# Editing a minibinder against a TACK group nucleotidyltransferase domain

The target was a nucleotidyltransferase domain-containing protein from the TACK group.

Target sequence: MSIEYFEIDLDRVVEVARRVLEKLDFVEVAVLFGSTLRRKTVRDIDIGVVLSTEPSLSLINEIASALESELGIPVDIVILNEAPPLLRFKALVEGLKITIKDATKYHYMITETFMELEDIREKLNTLSHNKDQYKSEY

Starting binder sequence: SPFKEFIKDMAPVFKPYVKKRGVDNETKEKLGDTFFDLVAQVFGGEDASPEEMEELKEEFKEFLKSQ

Here is the predicted structure of the unmutated complex.
């Protein structure tokens, strides 16, 4: 099976995706992210979403199918609600904004994600410090 | 610039996190430094000069400490 690549126009992708996703009440935030931001040709389009309801395979397939139908390019949906915090942070901050229905929620999610990253960083610094102390004793 | 706009939009969102009992100015400064630097890294190349970037960073940290 040959690997198919698609030429993309970021402005068109965002415009089309916005029209599709704005109609889905359960999509609170959508961003274009990943290699799509940096390349003229891709295998698929990476779209991160923040949902207002619990994710399901059916819901993810509905979003992907709606976008693929309009774009003619495979779409990979990442549920940012459940994503690892660094991925969520980068997508929300660097990602090209498709739709943000509630700017306050968007900004709070970034802040909460940052606090999660800081908690992880502090825990890692504590473990590294303790490990170095034990090595010193030997 | 999009970076400056983003930082300005984010500053007030930190209010509940820095107003908590026991959050001192050293912690506010560290949070401000770390957040600002992470956002700058994620944005990549900024169009602001190093002097402009440092001024923005100090303004952000002063806002956090004033809360």
């Amino acid at each position: 099976m040959s690997i198919e690549y698609f030429e993309i126009d970021l402005d068109r992708v965002v415009e089309v995706a916005r029209r599709v996703l704005e109609k889905l009440d359960f999509v609170e935030v959508a961003v274009l992210f990943g290699s799509t931001l940096r390349r003229k040709t891709v295998r698929d389009i990476d779209i991160g979403v923040v949902l207002s309801t619990e994710p399901s395979l059916s819901l993810i397939n509905e979003i992907a199918s709606a976008l693929e139908s309009e774009l003619g390019i495979p779409v990979d949906i990442v549920i940012l609600n459940e994503a690892p915090p660094l991925l969520r942070f980068k997508a929300l901050v660097e990602g090209l904004k498709i739709t943000i229905k509630d700017a306050t929620k968007y900004h709070y999610m970034i802040t909460e994600t940052f606090m999660e990253l800081e908690d992880i960083r502090e825990k890692l610094n504590t473990l590294s410090h303790n490990k170095d102390q034990y090595k010193s004793e030997y | 610039s999009p970076f400056k706009e983003f930082i300005k939009d984010m500053a007030p969102v930190f209010k509940p996190y820095v107003k908590k009992r026991g959050v001192d100015n050293e912690t506010k400064e560290k949070l401000g430094d770390t957040f600002f630097d992470l956002v700058a890294q994620v944005f990549g190349g900024e169009d602001a000069s190093p002097e402009e970037m440092e001024e923005l960073k100090e303004e952000f940290k002063e806002f956090l400490k004033s809360q």

All structures and binding outcomes here were predicted computationally; none was measured in an assay.

## 1. Val39 to Trp

Changing binder Val39 to Trp made predicted binding weaker. The valine, in helix 2, had rested against target Phe89, and the edited binder could not be placed reliably. Tryptophan was probably too bulky for that space.

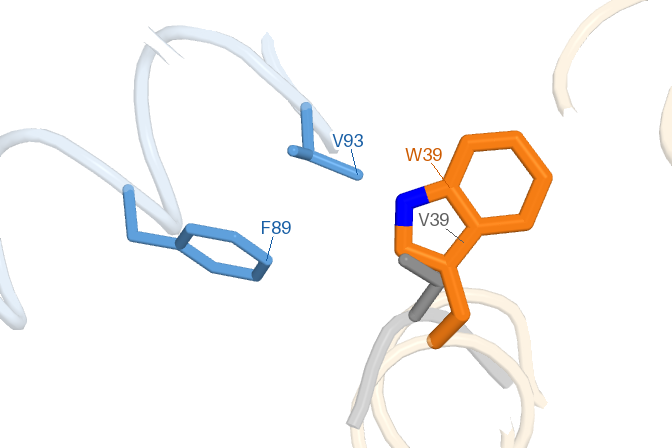
Val39 to Trp overlaid on the parent pose, with the old side chain gray, the new one orange, and target Phe89 and Val93 blue. These views use one predicted model apiece and draw its polar contacts as dashes; some don't hold up in repeat predictions, and the text doesn't count them.

## 2. Thr34 to Ser and Phe35 to Arg

With Thr34 to Ser and Phe35 to Arg in helix 2, the design came out behind. Thr34 had touched target Phe114 and Glu118, while Phe35 lay against target Phe89 and Phe114. No dependable pose emerged. A charge among aromatic rings was a plausible cause, though the serine may have contributed.

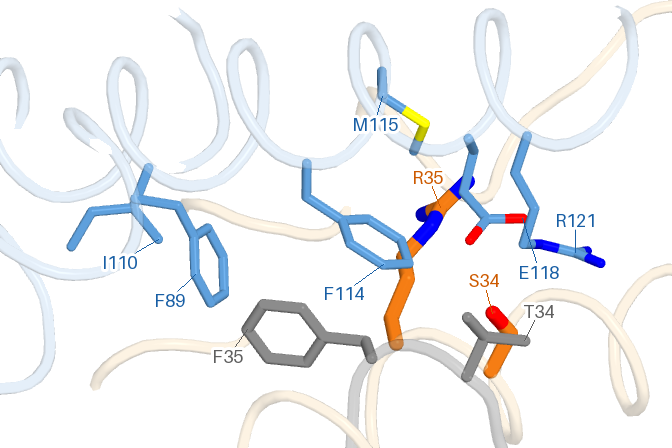
Phe35 to Arg and Thr34 to Ser on the parent pose, near target Phe89, Phe114 and Glu118.

## 3. Met10 to Phe

Met10 to Phe, in helix 1, made predicted binding much stronger and entered the parent sequence. Both side chains met target His107, Ile110 and Thr111, so the rigid ring presumably filled the same patch better than flexible methionine. Elsewhere, binder Phe43 reached target Glu94, and binder Thr34 lost target Glu118.

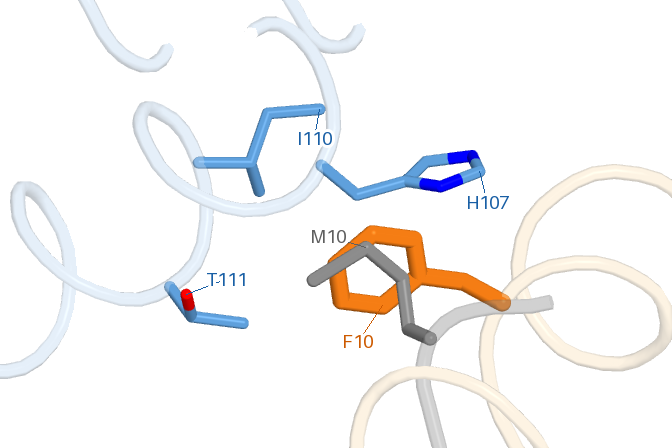
Met10 to Phe beside target His107, Ile110 and Thr111.

## 4. Val13 to Leu and Val42 to Asn

The design combining Val13 to Leu and Val42 to Asn was far inferior by the score. Val13, in helix 1, had touched target His107; Val42, in helix 2, had nestled among target Phe89, Lys90, Val93 and Glu94. The binder's placement became uncertain. Polar asparagine may have suited that largely nonpolar niche poorly, but neither edit was tried alone.

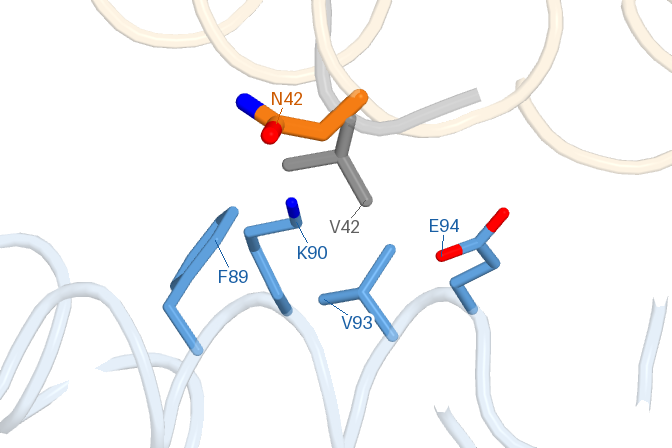
Val42 to Asn on the parent pose, among target Phe89, Lys90, Val93 and Glu94.

## 5. Arg21 to Lys and Leu38 to Ala

Arg21 to Lys with Leu38 to Ala came out far behind. Arg21, in helix 1, had only grazed target Met115, whereas Leu38, in helix 2, had leaned on target Phe89 and Phe114. No convincing complex was predicted, perhaps because alanine left a hydrophobic gap, although the edits' effects were not separated.

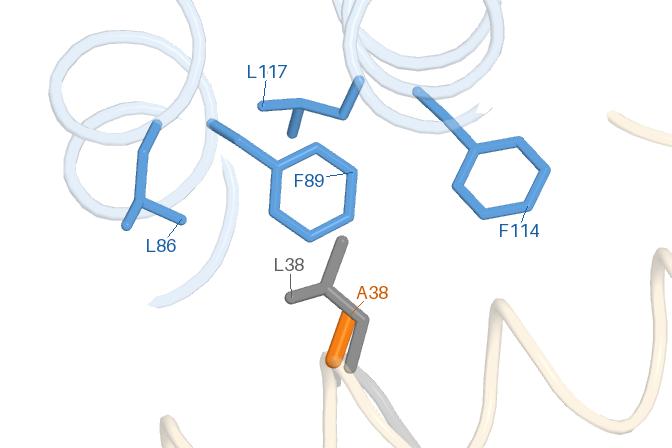
Leu38 to Ala on the parent pose, near target Leu86, Phe89, Phe114 and Leu117.

## 6. Phe10 to Glu and Lys30 to His

Predicted binding was much weaker after Phe10 to Glu and Lys30 to His. Phe10 had covered target His107, Ile110 and Thr111, and Lys30, in helix 2, had formed a salt bridge with target Glu122. Either burying a carboxylate or swapping lysine for mostly neutral histidine could explain why the pose became unreliable.

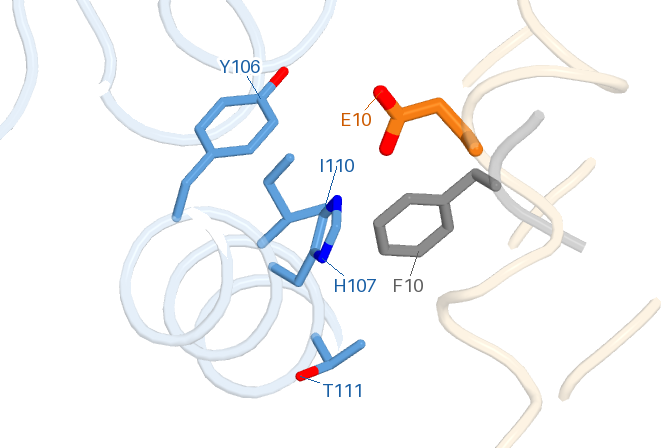
Phe10 to Glu on the parent pose, near target Tyr106, His107, Ile110 and Thr111.

## 7. Tyr17 to Arg

Tyr17 to Arg, in helix 1, came out about level and was not kept. Arginine preserved the packing against target Thr111, Glu112 and Met115, replacing the hydrogen bond to Glu112 with a salt bridge. Binder Arg21 gained contact with target Glu118 and a bridge to target Asp119, while binder Phe43 lost target Glu94. Exposed charge pairs often add little because water competes for them.

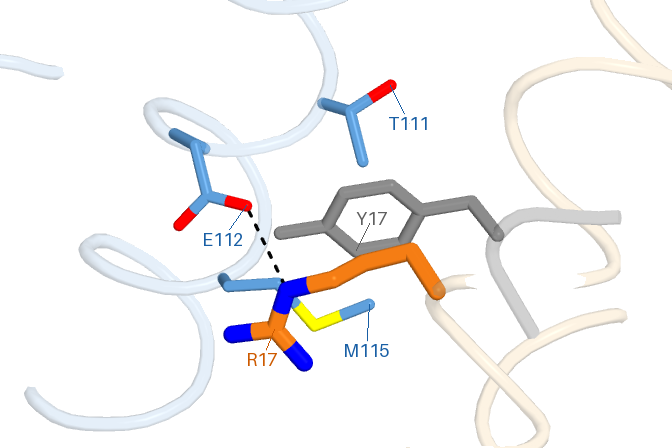
Tyr17 to Arg beside target Thr111, Glu112 and Met115.

## 8. Lys4 to Gly

Lys4 to Gly left the design far inferior by the score. The lysine had made no lasting target contact, so contacts did not explain the loss of a reliable pose. Glycine's flexibility may have destabilized helix 1.

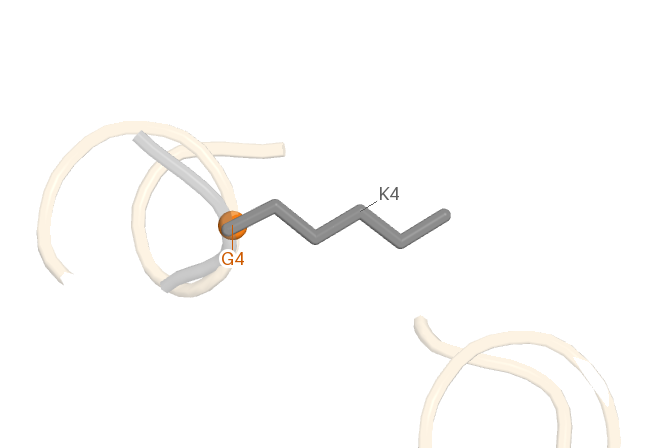
Lys4 to Gly, with no target residue near enough to draw.

## 9. Thr34 to Trp

After Thr34 to Trp, predicted binding was much weaker. Threonine had sat against target Phe114, and the new design found no trustworthy placement. The large indole probably crowded this part of the interface.

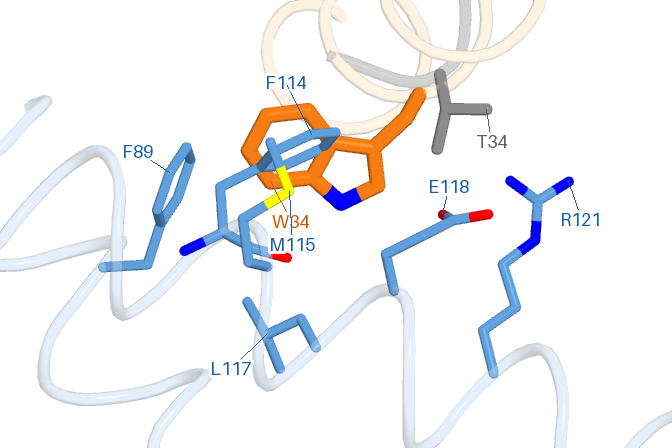
Thr34 to Trp on the parent pose, near target Phe114, Leu117, Glu118 and Arg121.

## 10. Asp9 to Ser and Lys30 to Arg

Asp9 to Ser with Lys30 to Arg came out ahead, and both joined the parent sequence. In helix 1, Asp9 had lacked a steady partner in the parent, whereas serine touched and hydrogen-bonded to target His107. Arg30 kept lysine's bridge to target Glu122 and added target Glu118, despite lying near the target's positive Arg121.

Binder Phe6 traded target Ile110 for Tyr106, binder Val13 gained target Tyr108, and binder Leu31 and Leu38 lost target Phe114. The new polar contacts plausibly helped, but neither edit could be credited alone.

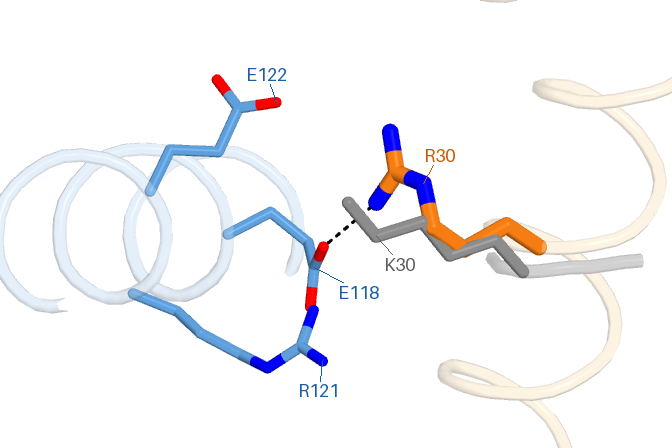
Lys30 to Arg beside target Glu118, Arg121 and Glu122.

## 11. Phe14 to Arg

Phe14 to Arg, in helix 1, fell far behind in the prediction. The ring had pressed against target Thr111 and Phe114, and without it the pose was uncertain. This patch probably could not compensate for stripping water from a charged group.

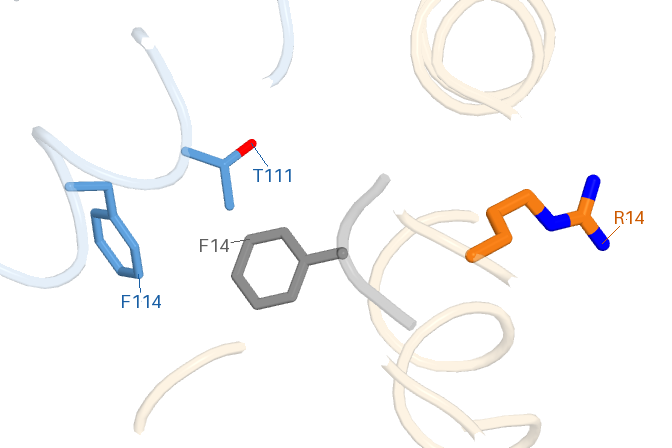
Phe14 to Arg on the parent pose, near target Thr111 and Phe114.

## 12. Phe35 to Met

By the score, Phe35 to Met was far inferior. Contacts with target Phe89 and Phe114 gave way to an unreliable placement. Since methionine is also hydrophobic, the site seemed to depend on the ring's shape and rigidity as well.

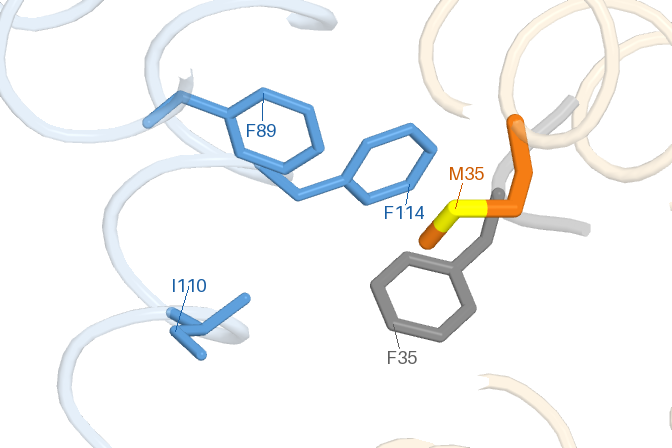
Phe35 to Met with target Phe89, Ile110 and Phe114.

## 13. Phe6 to Leu and Phe14 to His

Together, Phe6 to Leu and Phe14 to His made predicted binding much weaker. Along helix 1, Phe6 had met target Val93 and Tyr106, and Phe14 had met target Thr111 and Phe114. No clear binding mode emerged. Leucine's shorter reach, histidine's polarity or both may have loosened the packing.

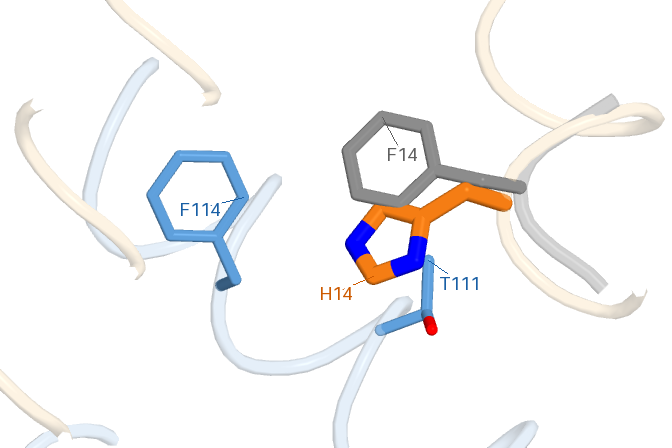
Phe14 to His with target Thr111 and Phe114.

## 14. Phe14 to Asp and Phe35 to Tyr

The design carrying Phe14 to Asp and Phe35 to Tyr came out far behind. Both rings had touched target Phe114, with Phe14 also on target Thr111 and Phe35 on target Phe89. The complex became doubtful, possibly because a carboxylate and a hydroxyl entered a nonpolar cluster.

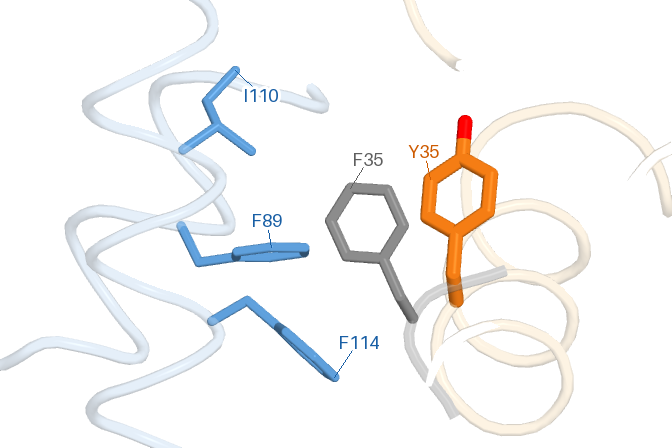
Phe35 to Tyr on the parent pose, near target Phe89, Ile110 and Phe114.

## 15. Arg30 to Glu

Arg30 to Glu gave much weaker predicted binding. Arginine had bridged target Glu118 and Glu122, and the edited binder had no dependable pose. Reversing the charge probably turned attraction into repulsion that nearby target Arg121 could not offset.

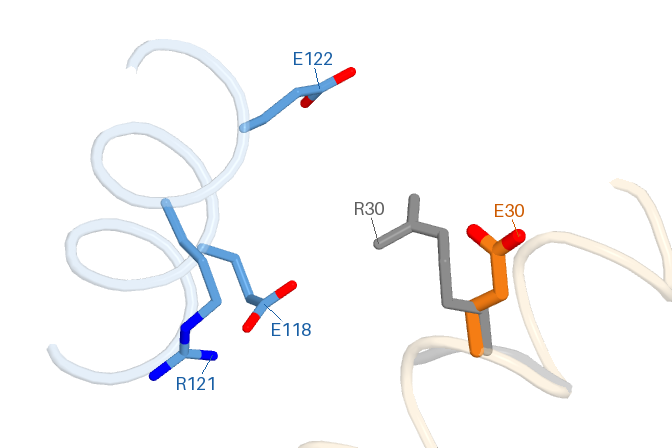
Arg30 to Glu with target Glu118, Arg121 and Glu122.

## 16. Val13 to Thr and Arg30 to Pro

Val13 to Thr plus Arg30 to Pro was far inferior by the score. Valine had lain against target His107 and Tyr108, and arginine had paired with target Glu118 and Glu122. The new placement was unresolved. Proline removed the charge and may have distorted helix 2, while threonine added polarity at a packing site.

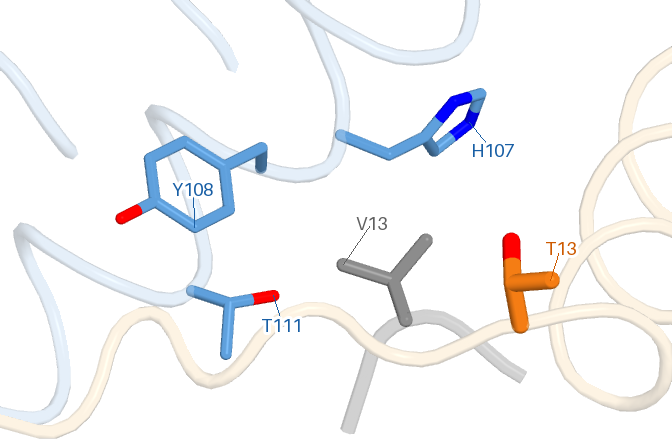
Val13 to Thr on the parent pose, near target His107, Tyr108 and Thr111.

## 17. Val23 to Ala

Val23 to Ala was far superior by the score and became part of the parent sequence. Neither side chain at this loop position steadily touched the target, and binder Tyr17 lost its hydrogen bond to target Glu112. The contacts did not explain the gain; alanine may have eased the turn between helices.

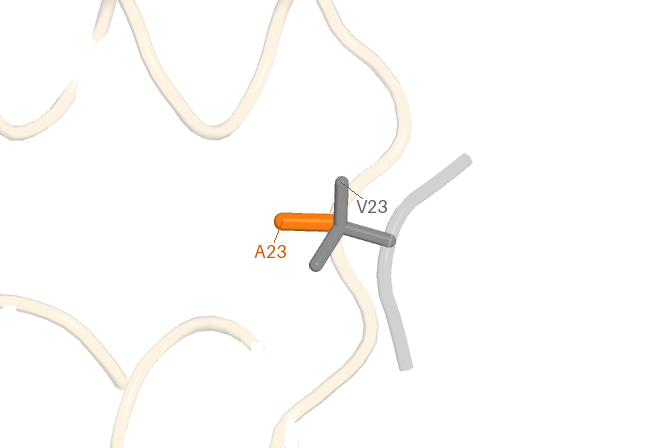
Val23 to Ala, with no target residue near enough to draw.

## 18. Leu38 to Phe and Val42 to Gly

With Leu38 to Phe and Val42 to Gly, predicted binding was much weaker. Phe38 kept leucine's contact with target Phe89 and added Phe114 and Leu117. Gly42 gave up target Phe89, Lys90 and Val93, merely brushing Glu94. Binder Phe6 and Phe43 also lost target Val93, while binder Arg21 gained target Met115 and a bridge to Asp119. Lost packing around target Val93, or a less stable helix, may have outweighed the additions.

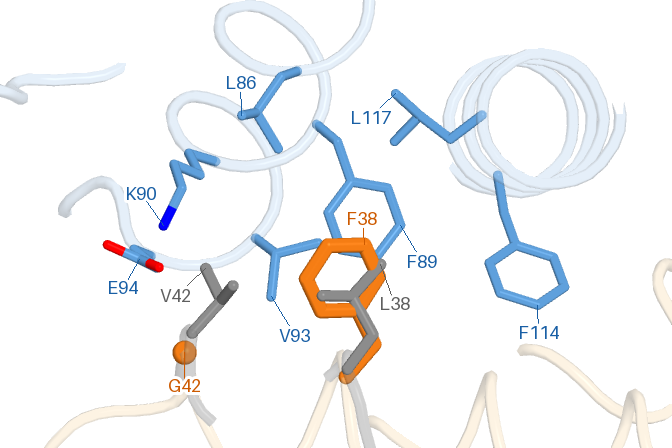
Leu38 to Phe and Val42 to Gly with target Phe89, Val93, Glu94, Phe114 and Leu117.

## 19. Thr34 to Arg

Thr34 to Arg came out far behind. Threonine had touched target Phe114, but arginine found no steady partner and the binder adopted a different pose. As with tryptophan, a large side chain apparently did not fit here.

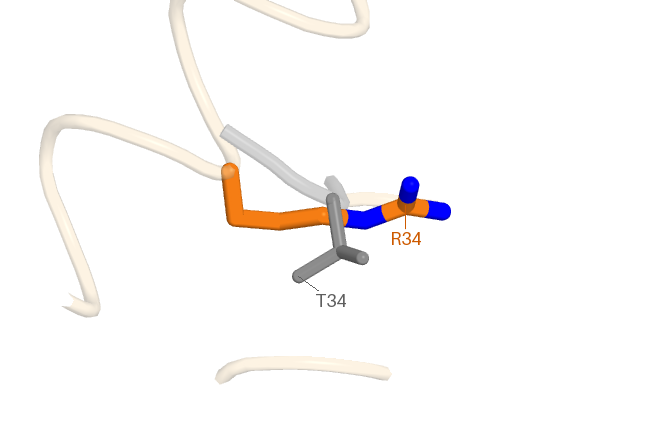
Thr34 to Arg, with the parent binder overlaid on the new pose and no target residue near enough to draw.

## What the predictions favor

The best design carried Asp9 to Ser, Met10 to Phe, Val23 to Ala and Lys30 to Arg. It came out far ahead of the start, with a confidently modelled interface.

Final binder sequence: SPFKEFIKSFAPVFKPYVKKRGADNETKERLGDTFFDLVAQVFGGEDASPEEMEELKEEFKEFLKSQ

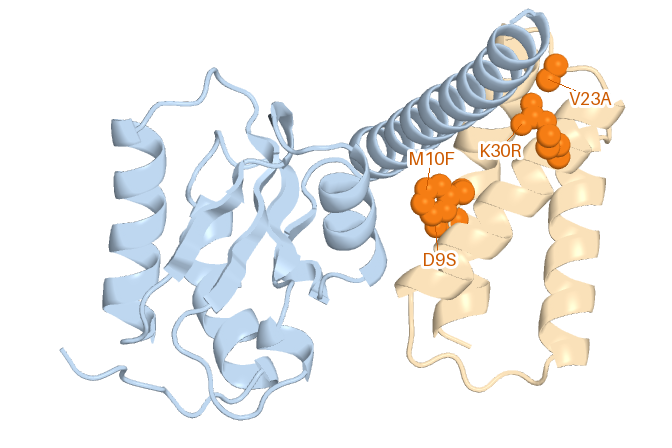
The final complex, with the target pale blue, the binder pale orange and the edited side chains as orange spheres.

The predictions favor two binder helices presenting a hydrophobic face. Phenylalanine is preferred at binder position 10, against target His107 and Ile110, and at 14 and 35, around target Phe114. Binder Phe6, Val13, Leu38 and Val42 extend this face, though they were only changed in paired edits. Compact side chains suit positions 34 and 39.

At the edges, the predictions favor a positive residue at binder position 30, facing target Glu118 and Glu122; arginine there did well together with Ser9. Position 17 accepts tyrosine or arginine, and loop position 23 prefers alanine to valine. They disfavor charged or polar groups in the aromatic cluster, bulk at 34 or 39, an acid at 30, and probably glycine or proline within the helices.